The target was a cupin domain-containing protein from Burkholderia: MTENSIPTTKPSDIFDLKTGIFNLLPKSGVVKVVNELPHEKNPIHFHENEETLLILEGSLKLYWQDQESELFVEAHPGEKIFLPKGIPHYSEAGDSGCFYLITDRFVE

The starting antibody Fv, numbered sequentially along each chain, was: VH: EVQLVESGGGLVKPGGSLRLSCAASGYTFSSYMLHWVRQAPGKGLEWIGYIVPLSDTTHYNEKFKTRFTISVDKAKNSAYLQMNSLRAEDTAVYYCTRGNEDSRQLAYWGQGTLVTVSS VL: DIQMTQSPSSLSASVGDRVTITCRASEDISRFVAWYQQKPGKVPKLLIYDADNLETGVPSRFSGTGSGTDYTLTISSLQPEDVATYFCQQSWSFSATFGQGTKLEIK

Backbone model:
């Protein structure tokens, strides 16, 4: 099993917007600031490039399909989600919504 | 413009196998999900599964999971549906379709290829 | 997999009538539903996505609504060229399952 083939979470201990932006800023790409309402949903999609999310407030639960089962990770403030390219997934914000940063790295 | 052209349909006996092809053009092949959908004569649309060419990730309708396999050849901008252990009920027109920008809504359809499973 | 159940199975109406077709999902799909039109002998055509967004080039007499598990396609004033079979499809999760279809005819 390779970590590069599935979504993962890791703690970062980054809780503020300014530090988060500087931490996530790629050589080439964008950092987006996203606010989602409680239980806001994002339907199935995938990305052409790897993405990293950093949760600053609330929580986000992100689902993807294994061969036999639906798997998920859940991230809380100060945690990152690493999303491999080409992996279909959907997500739902927690009871308090979710405020997070997302970076989309253009060419590697 | 986006074009999808299915081929490989024909007559096959029960228990046989057949591989359908979908030649894609007019877009970046790796960037969108490609789906297979079938329609038996006089019947509705039945989703078979998808593939994400970028990652080779597949997902199937449970009904077909053990008998049908979707694959791609990115060098040829082509997708394939391998069908094994065919039955009379698999007689249908088979479409390949591509999702739109979100890859979820099936905006582009080929003209289909007919598979007839009969003794 | 999420199942989609359409009603009615068939429908006959006059030109100018308001027509509604319903679709029920086996679980909450949060408005992520698409509607397709298939005219006789033709391939399916996307009409509406995400419950209420009209695809480019689709006449404004078509509209969609719904939430949760229940969704509706409406034709506000039926035209002769609207004779077709209509399908809903859930676009929320990994499966792209279709409803069984509704055949619409003109009286």
């Amino acid at each position: 099993m390779t970590e590069n083939s599935i979504p993962t979470t890791k703690p970062s201990d980054i809780f503020d917007l300014k530090t988060g932006i500087f931490n996530l800023l790629p050589k080439s790409g964008v950092v987006k600031v996203v606010n989602e309402l409680p239980h806001e949903k994002n339907p199935i999609h995938f990305h052409e490039n790897e993405e990293t999310l950093l949760i600053l407030e609330g929580s986000l639960k992100l689902y993807w399909q294994d061969q036999e089962s639906e798997l998920f990770v859940e991230a809380h403030p100060g945690e990152k989600i690493f999303l491999p390219k080409g992996i279909p997934h959907y997500s739902e914000a927690g009871d308090s919504g979710c405020f997070y940063l997302i970076t989309d790295r253009f060419v590697e | 413009e986006v074009q999808l052209v299915e081929s490989g349909g024909g007559l096959v006996k029960p228990g046989g196998s057949l591989r359908l092809s979908c030649a894609a053009s007019g877009y970046t092949f790796s960037s969108y999900m490609l789906h297979w959908v079938r329609q038996a004569p006089g019947k509705g649309l039945e989703w078979i599964g998808y593939i994400v060419p970028l990652s080779d990730t597949t997902h199937y309708n449970e009904k077909f999971k053990t008998r049908f396999t979707i694959s791609v050849d990115k060098a040829k901008n082509s997708a394939y549906l391998q069908m094994n252990s065919l039955r009379a009920e698999d007689t249908a027109v088979y479409y390949c379709t591509r999702g739109n920008e979100d890859s979820r809504q099936l905006a582009y359809w080929g003209q289909g290829t007919l598979v007839t499973v009969s003794s | 997999d999420i199942q989609m159940t359409q009603s009615p199975s068939s429908l006959s109406a006059s030109v100018g009538d308001r027509v509604t077709i319903t679709c029920r999902a086996s679980e909450d799909i949060s408005r992520f539903v698409a509607w397709y039109q298939q005219k006789p002998g033709k391939v399916p055509k996307l009409l509406i996505y995400d419950a209420d967004n009209l695809e480019t080039g689709v006449p404004s007499r078509f509209s969609g609504t719904g939430s949760g598990t229940d969704y509706t396609l409406t034709i506000s004033s039926l035209q002769p060229e609207d004779v077709a079979t209509y399908f809903c499809q859930q676009s929320w999760s990994f499966s792209a399952t279709f409803g069984q279809g509704t055949k619409l005819e003109i009286k």

Every structure and effect on binding described here came from computational prediction, not from measurement.

The first mutant, VH S31Q, was predicted to leave binding about the same. Serine already hydrogen-bonded to target E48. Glutamine kept that bond and also rested against E48, but the extra contact brought no clear benefit. The starting design remained the reference, the best design so far.

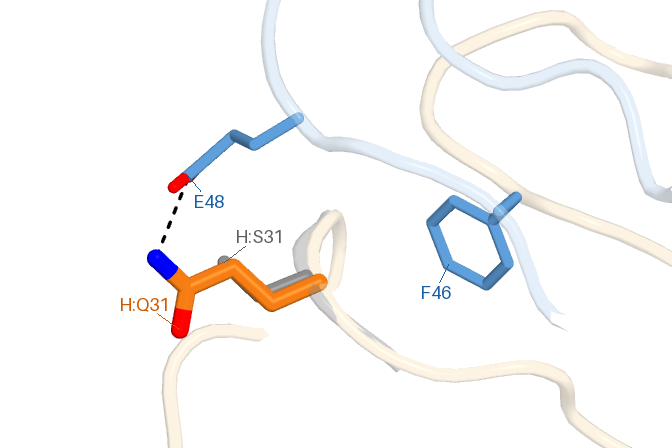
VH S31Q is shown near target F46 and E48, with the old side chain gray, the new one orange and target residues blue. Throughout, dashed lines are the polar contacts of just the one model drawn; the discussion ignores those that don't recur across predictions.

Next, VH T57I with VH R104N outperformed the reference in silico, and both mutations were kept. In CDR-H2, threonine had touched target P88, while isoleucine reached I87 too, plausibly a better match for this nonpolar patch. In CDR-H3, asparagine stayed against target I44 but gave up arginine's hydrogen bond to that backbone and its contact with P43. Neither mutation could be credited separately.

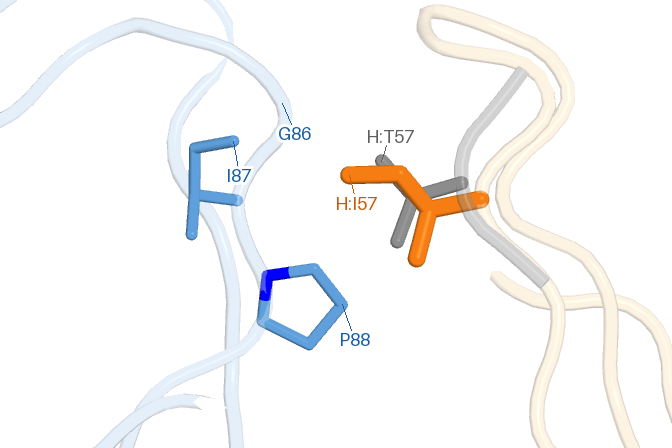
VH T57I is shown beside target G86, I87 and P88.

The calculation was indifferent to VH S103G. Serine had only grazed target I44, H45 and F46, whereas glycine formed a backbone-to-backbone hydrogen bond with I44. Even with that new bond, the mutant did not displace the reference.

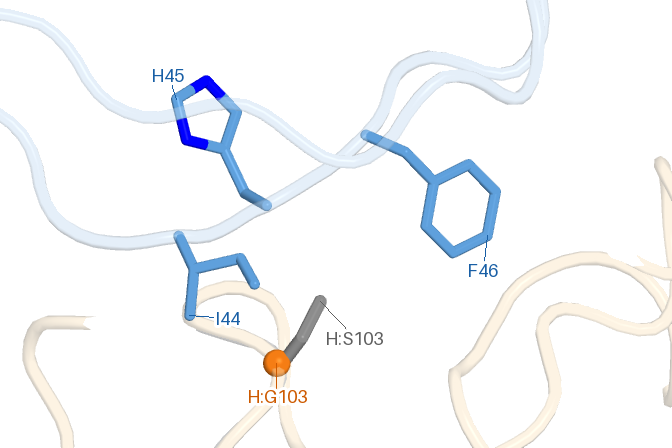
VH S103G is shown with target I44, H45 and F46.

A mutant combining VH F29I, VH D102G and VL W92L was predicted to strengthen binding and became the reference. In CDR-L3, leucine retained tryptophan's contacts with target K41 and P43 and the backbone hydrogen bond with I44, while letting go of N42 and Y90. VH 29 had no lasting target contact before or after, and VH 102 only brushed I44. Nearby, VL D28 exchanged its salt bridge with target K41 for a backbone hydrogen bond. These contacts did not explain the gain.

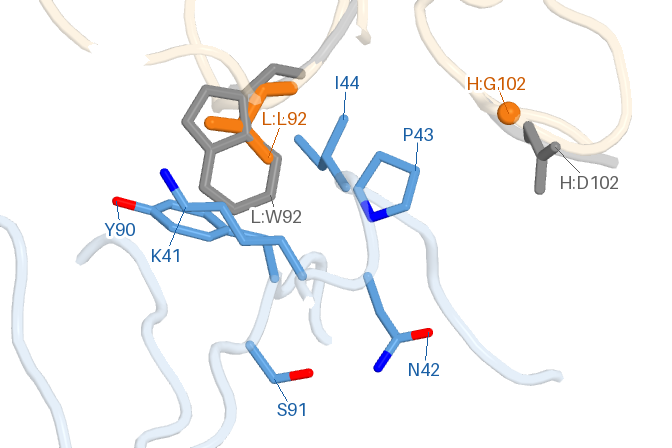
VL W92L and VH D102G are shown with target K41, N42, P43, I44, Y90 and S91.

Pairing VL L92I with VL F94Y was predicted to impair binding, so neither was kept. Isoleucine reproduced leucine's contacts. Tyrosine added hydrogen bonds to target E70 and the W64 backbone, but lost phenylalanine's close fit against Y63, E70 and H89. Its hydroxyl may have cost more in packing and desolvation than the bonds repaid, although the isoleucine could also have contributed.

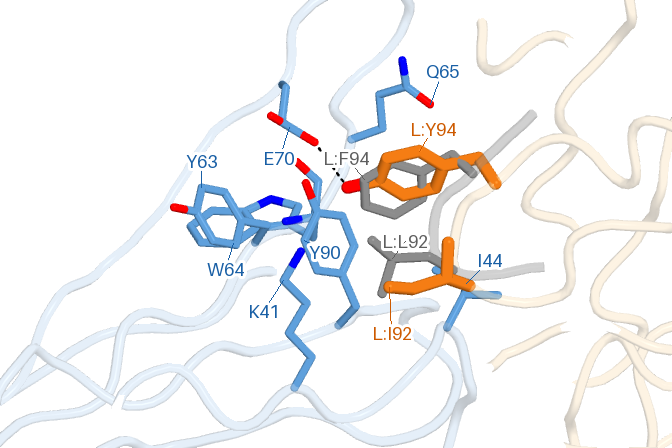
VL F94Y and VL L92I are shown with target K41, I44, Y63, W64, Q65, E70 and Y90.

The calculation strongly disfavored VH Y50V, VH E101Q and VH S103A together, and the reference stood. Tyrosine had lain against target I44 and P88, and valine held neither. Glutamine lost glutamate's faint touch on target H45, while alanine remained at the fringe of the interface. Removing the aromatic ring that spanned two target loops seemed the likeliest cause, though it was not isolated.

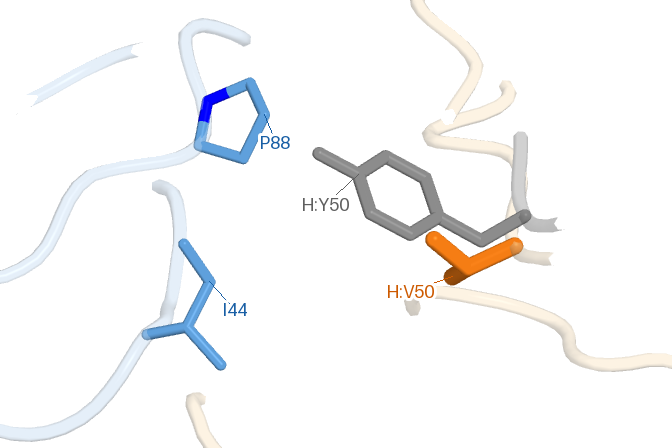
VH Y50V is shown with target I44 and P88.

VH N104L performed about as well as the reference in silico and was not adopted. Leucine leaned on target I44 just as asparagine had, suggesting that this contact gained little from a more hydrophobic partner.

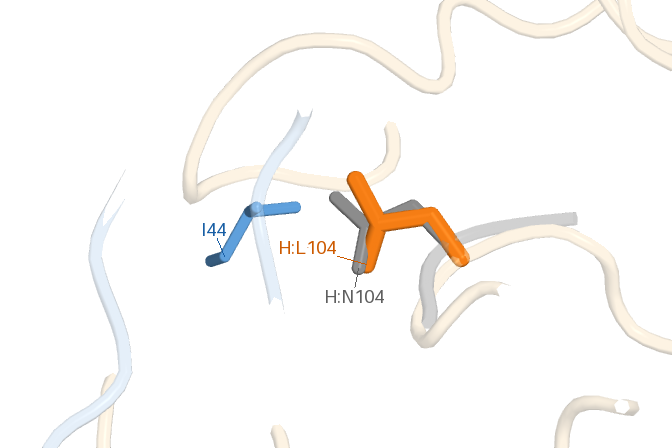
VH N104L is shown beside target I44.

VH V52G with VL S93N was predicted to weaken binding greatly, and both were dropped. Valine had nestled among target F46, G86 and P88, whereas glycine scarcely reached P88. Neighboring VH Y50 also lost its hold on target I44 and P88, and at VL 93 asparagine gave up serine's contact with target Y90. Removing the valine side chain probably unsettled the hydrophobic center of CDR-H2, but the light-chain mutation may have shared the blame.

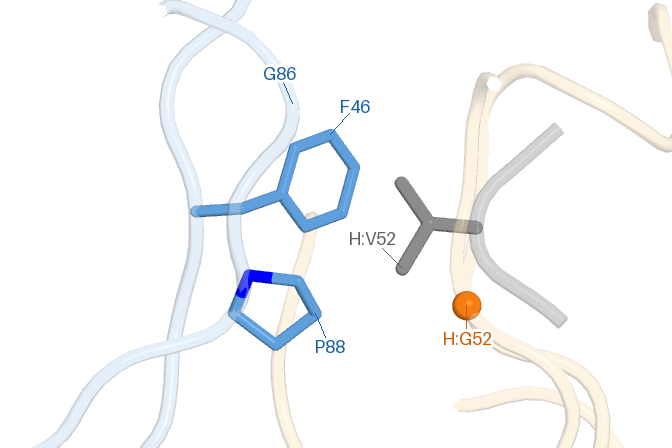
VH V52G is shown with target F46, G86 and P88.

The mutant carrying VH L54S and VH S55D underperformed in silico and was set aside. Leucine had covered target F46 and E48, while the smaller serine merely skimmed F46. Aspartate formed a salt bridge with target K85, but sacrificed the original serine's contact and backbone hydrogen bond at G86. The new charge pair apparently could not replace the lost fit.

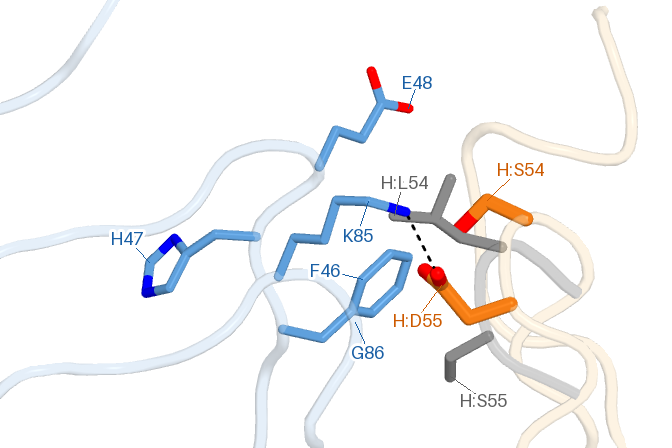
VH L54S and VH S55D are shown with target F46, H47, E48, K85 and G86.

Together, VH P53A, VH S103G and VL S91A were favored by the calculation and passed into the reference. VH 53 still had no steady target contact, VH 103 still grazed target I44, and VL 91 still grazed target P43 and I44. Elsewhere, VH H59 gained a hydrogen bond to target Q65. The loops may have settled differently, but no single mutation could be credited, and VH S103G alone had been neutral in an earlier background.

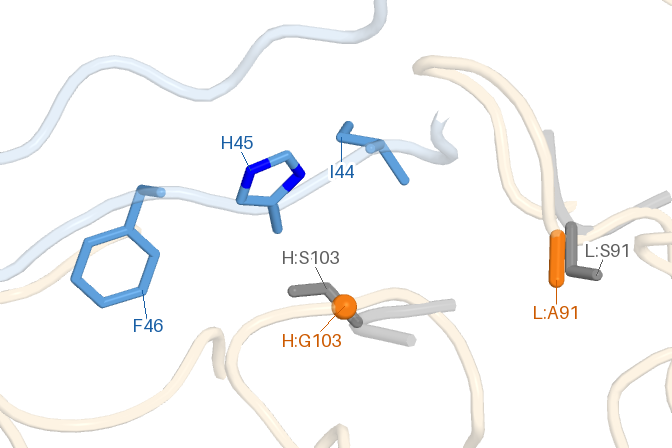
VL S91A and VH S103G are shown with target I44, H45 and F46.

With VH G102L, predicted binding hardly changed, and the reference kept its glycine. Leucine turned a glancing approach to target F46 into firm contact, and VL D28 regained its salt bridge with target K41. Neither addition translated into an advantage.

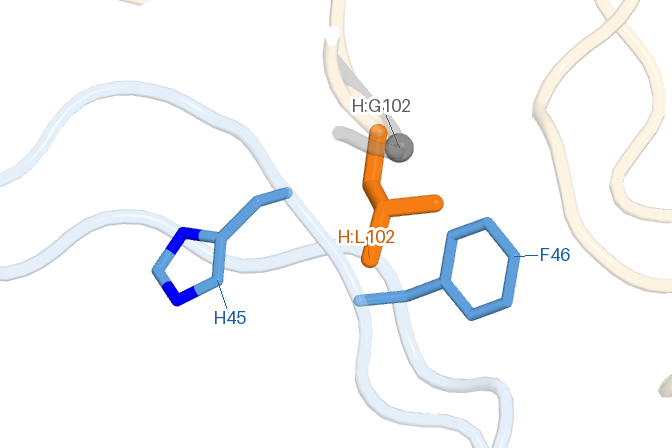
VH G102L is shown near target H45 and F46.

VH G103A was neither favored nor disfavored by the calculation, so the reference stood. Where glycine had brushed target I44, alanine sat against it and made a backbone hydrogen bond. Meanwhile, VH H59 lost its hydrogen bond to target Q65, perhaps offsetting that gain.

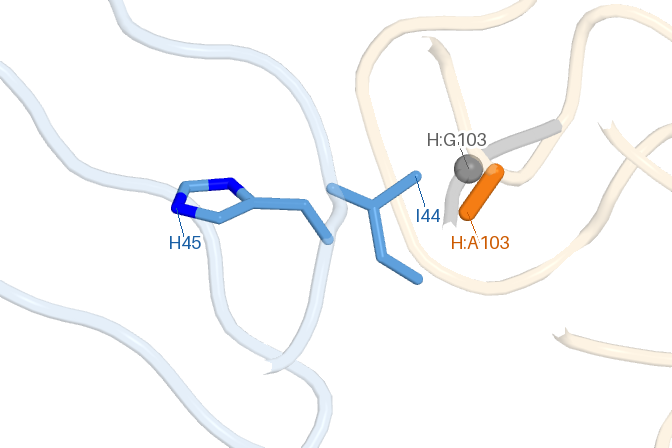
VH G103A is shown with target I44 and H45.

Combining VH H59S, VL D28Q and VL L92Q was predicted to weaken binding, and none was retained. Serine still hydrogen-bonded to target Q65 but lacked histidine's packing, and VL 28 lost its backbone hydrogen bond to target K41. At VL 92, glutamine surrendered both leucine's close fit against target K41 and P43 and the backbone bond with I44. Tryptophan, leucine and isoleucine had all kept that bond, suggesting that a hydrophobic side chain helped seat the backbone.

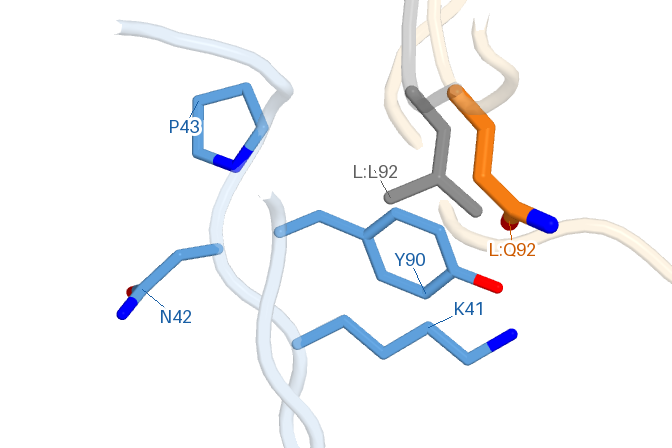
VL L92Q is shown with target K41, N42, P43 and Y90.

VH S31Y, VH L54T and VH H59N jointly underperformed the reference in silico and were discarded. Tyrosine lay against target E48 without serine's hydrogen bond. Threonine touched target G86 in place of leucine's F46, E48 and K85. Asparagine kept the hydrogen bond to target Q65 but lost histidine's broader contact. Each mutation gave something up, so the cost could not be assigned.

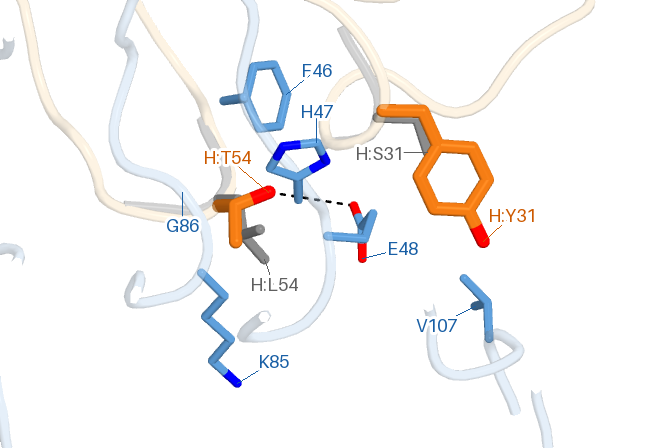
VH L54T and VH S31Y are shown with target F46, H47, E48, K85, G86 and V107.

VL S30G was predicted to improve binding and was carried forward. In CDR-L1, serine had pressed against target K41, which glycine only brushed. VL D28 switched from a backbone hydrogen bond to a salt bridge with K41, and VL L92 reached target Y90. Glycine may have given the lysine room or eased the loop's shape. The salt bridge was a doubtful explanation by itself, since it had also returned with the neutral VH G102L.

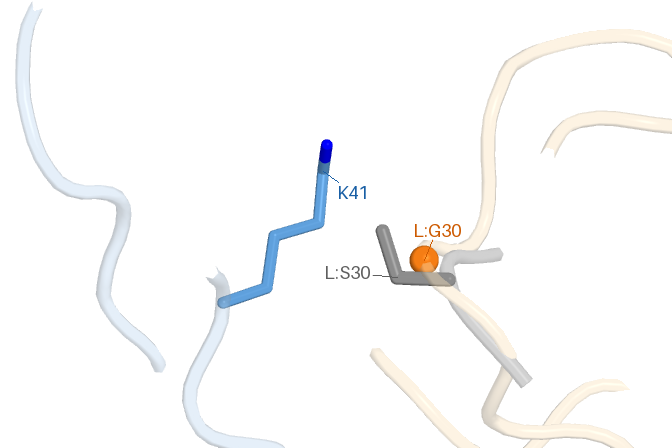
VL S30G is shown beside target K41.

That mutant was the best design overall, far outperforming the start in silico, with a confidently predicted interface. It carried VH F29I, P53A, T57I, D102G, S103G and R104N, together with VL S30G, S91A and W92L.

Its sequence was: VH: EVQLVESGGGLVKPGGSLRLSCAASGYTISSYMLHWVRQAPGKGLEWIGYIVALSDITHYNEKFKTRFTISVDKAKNSAYLQMNSLRAEDTAVYYCTRGNEGGNQLAYWGQGTLVTVSS VL: DIQMTQSPSSLSASVGDRVTITCRASEDIGRFVAWYQQKPGKVPKLLIYDADNLETGVPSRFSGTGSGTDYTLTISSLQPEDVATYFCQQALSFSATFGQGTKLEIK

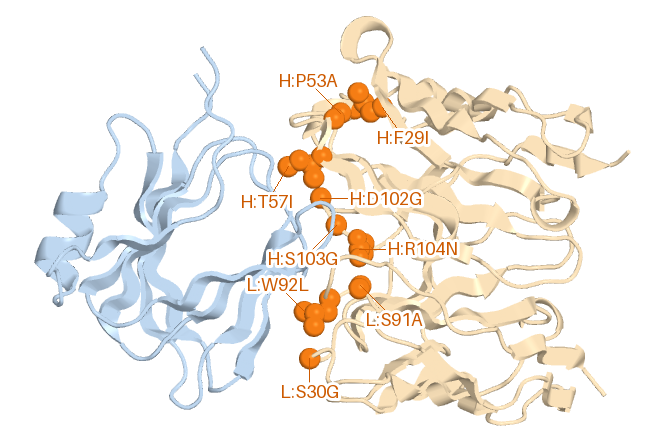
The whole final complex is shown with the target pale blue, the binder pale orange and side chains that differ from the start as orange spheres.

So what did this target want? The predictions favored hydrophobic cover over its I44, F46, I87 and P88, supplied by VH M33, aromatic VH Y50 and aliphatic VH V52, L54 and I57. Around that center, they favored serines at VH 31 and 55, hydrogen-bonding to target E48 and the G86 backbone, and histidine at VH 59 against target Q65.

On the light chain, they favored phenylalanine at VL 94 among target I44, Y63, W64 and Y90, and leucine at VL 92 with its backbone bonded to target I44. Near target K41, they preferred glycine at VL 30, with VL D28 supplying the opposite charge.

Extra bulk at VH 102 or 103, or a more hydrophobic VH 104, brought no predicted benefit. The changes to avoid, all judged from combined mutations, were shrinking VH 50, 52 or 54, making VL 92 polar, and trading close packing for a new hydrogen bond or salt bridge.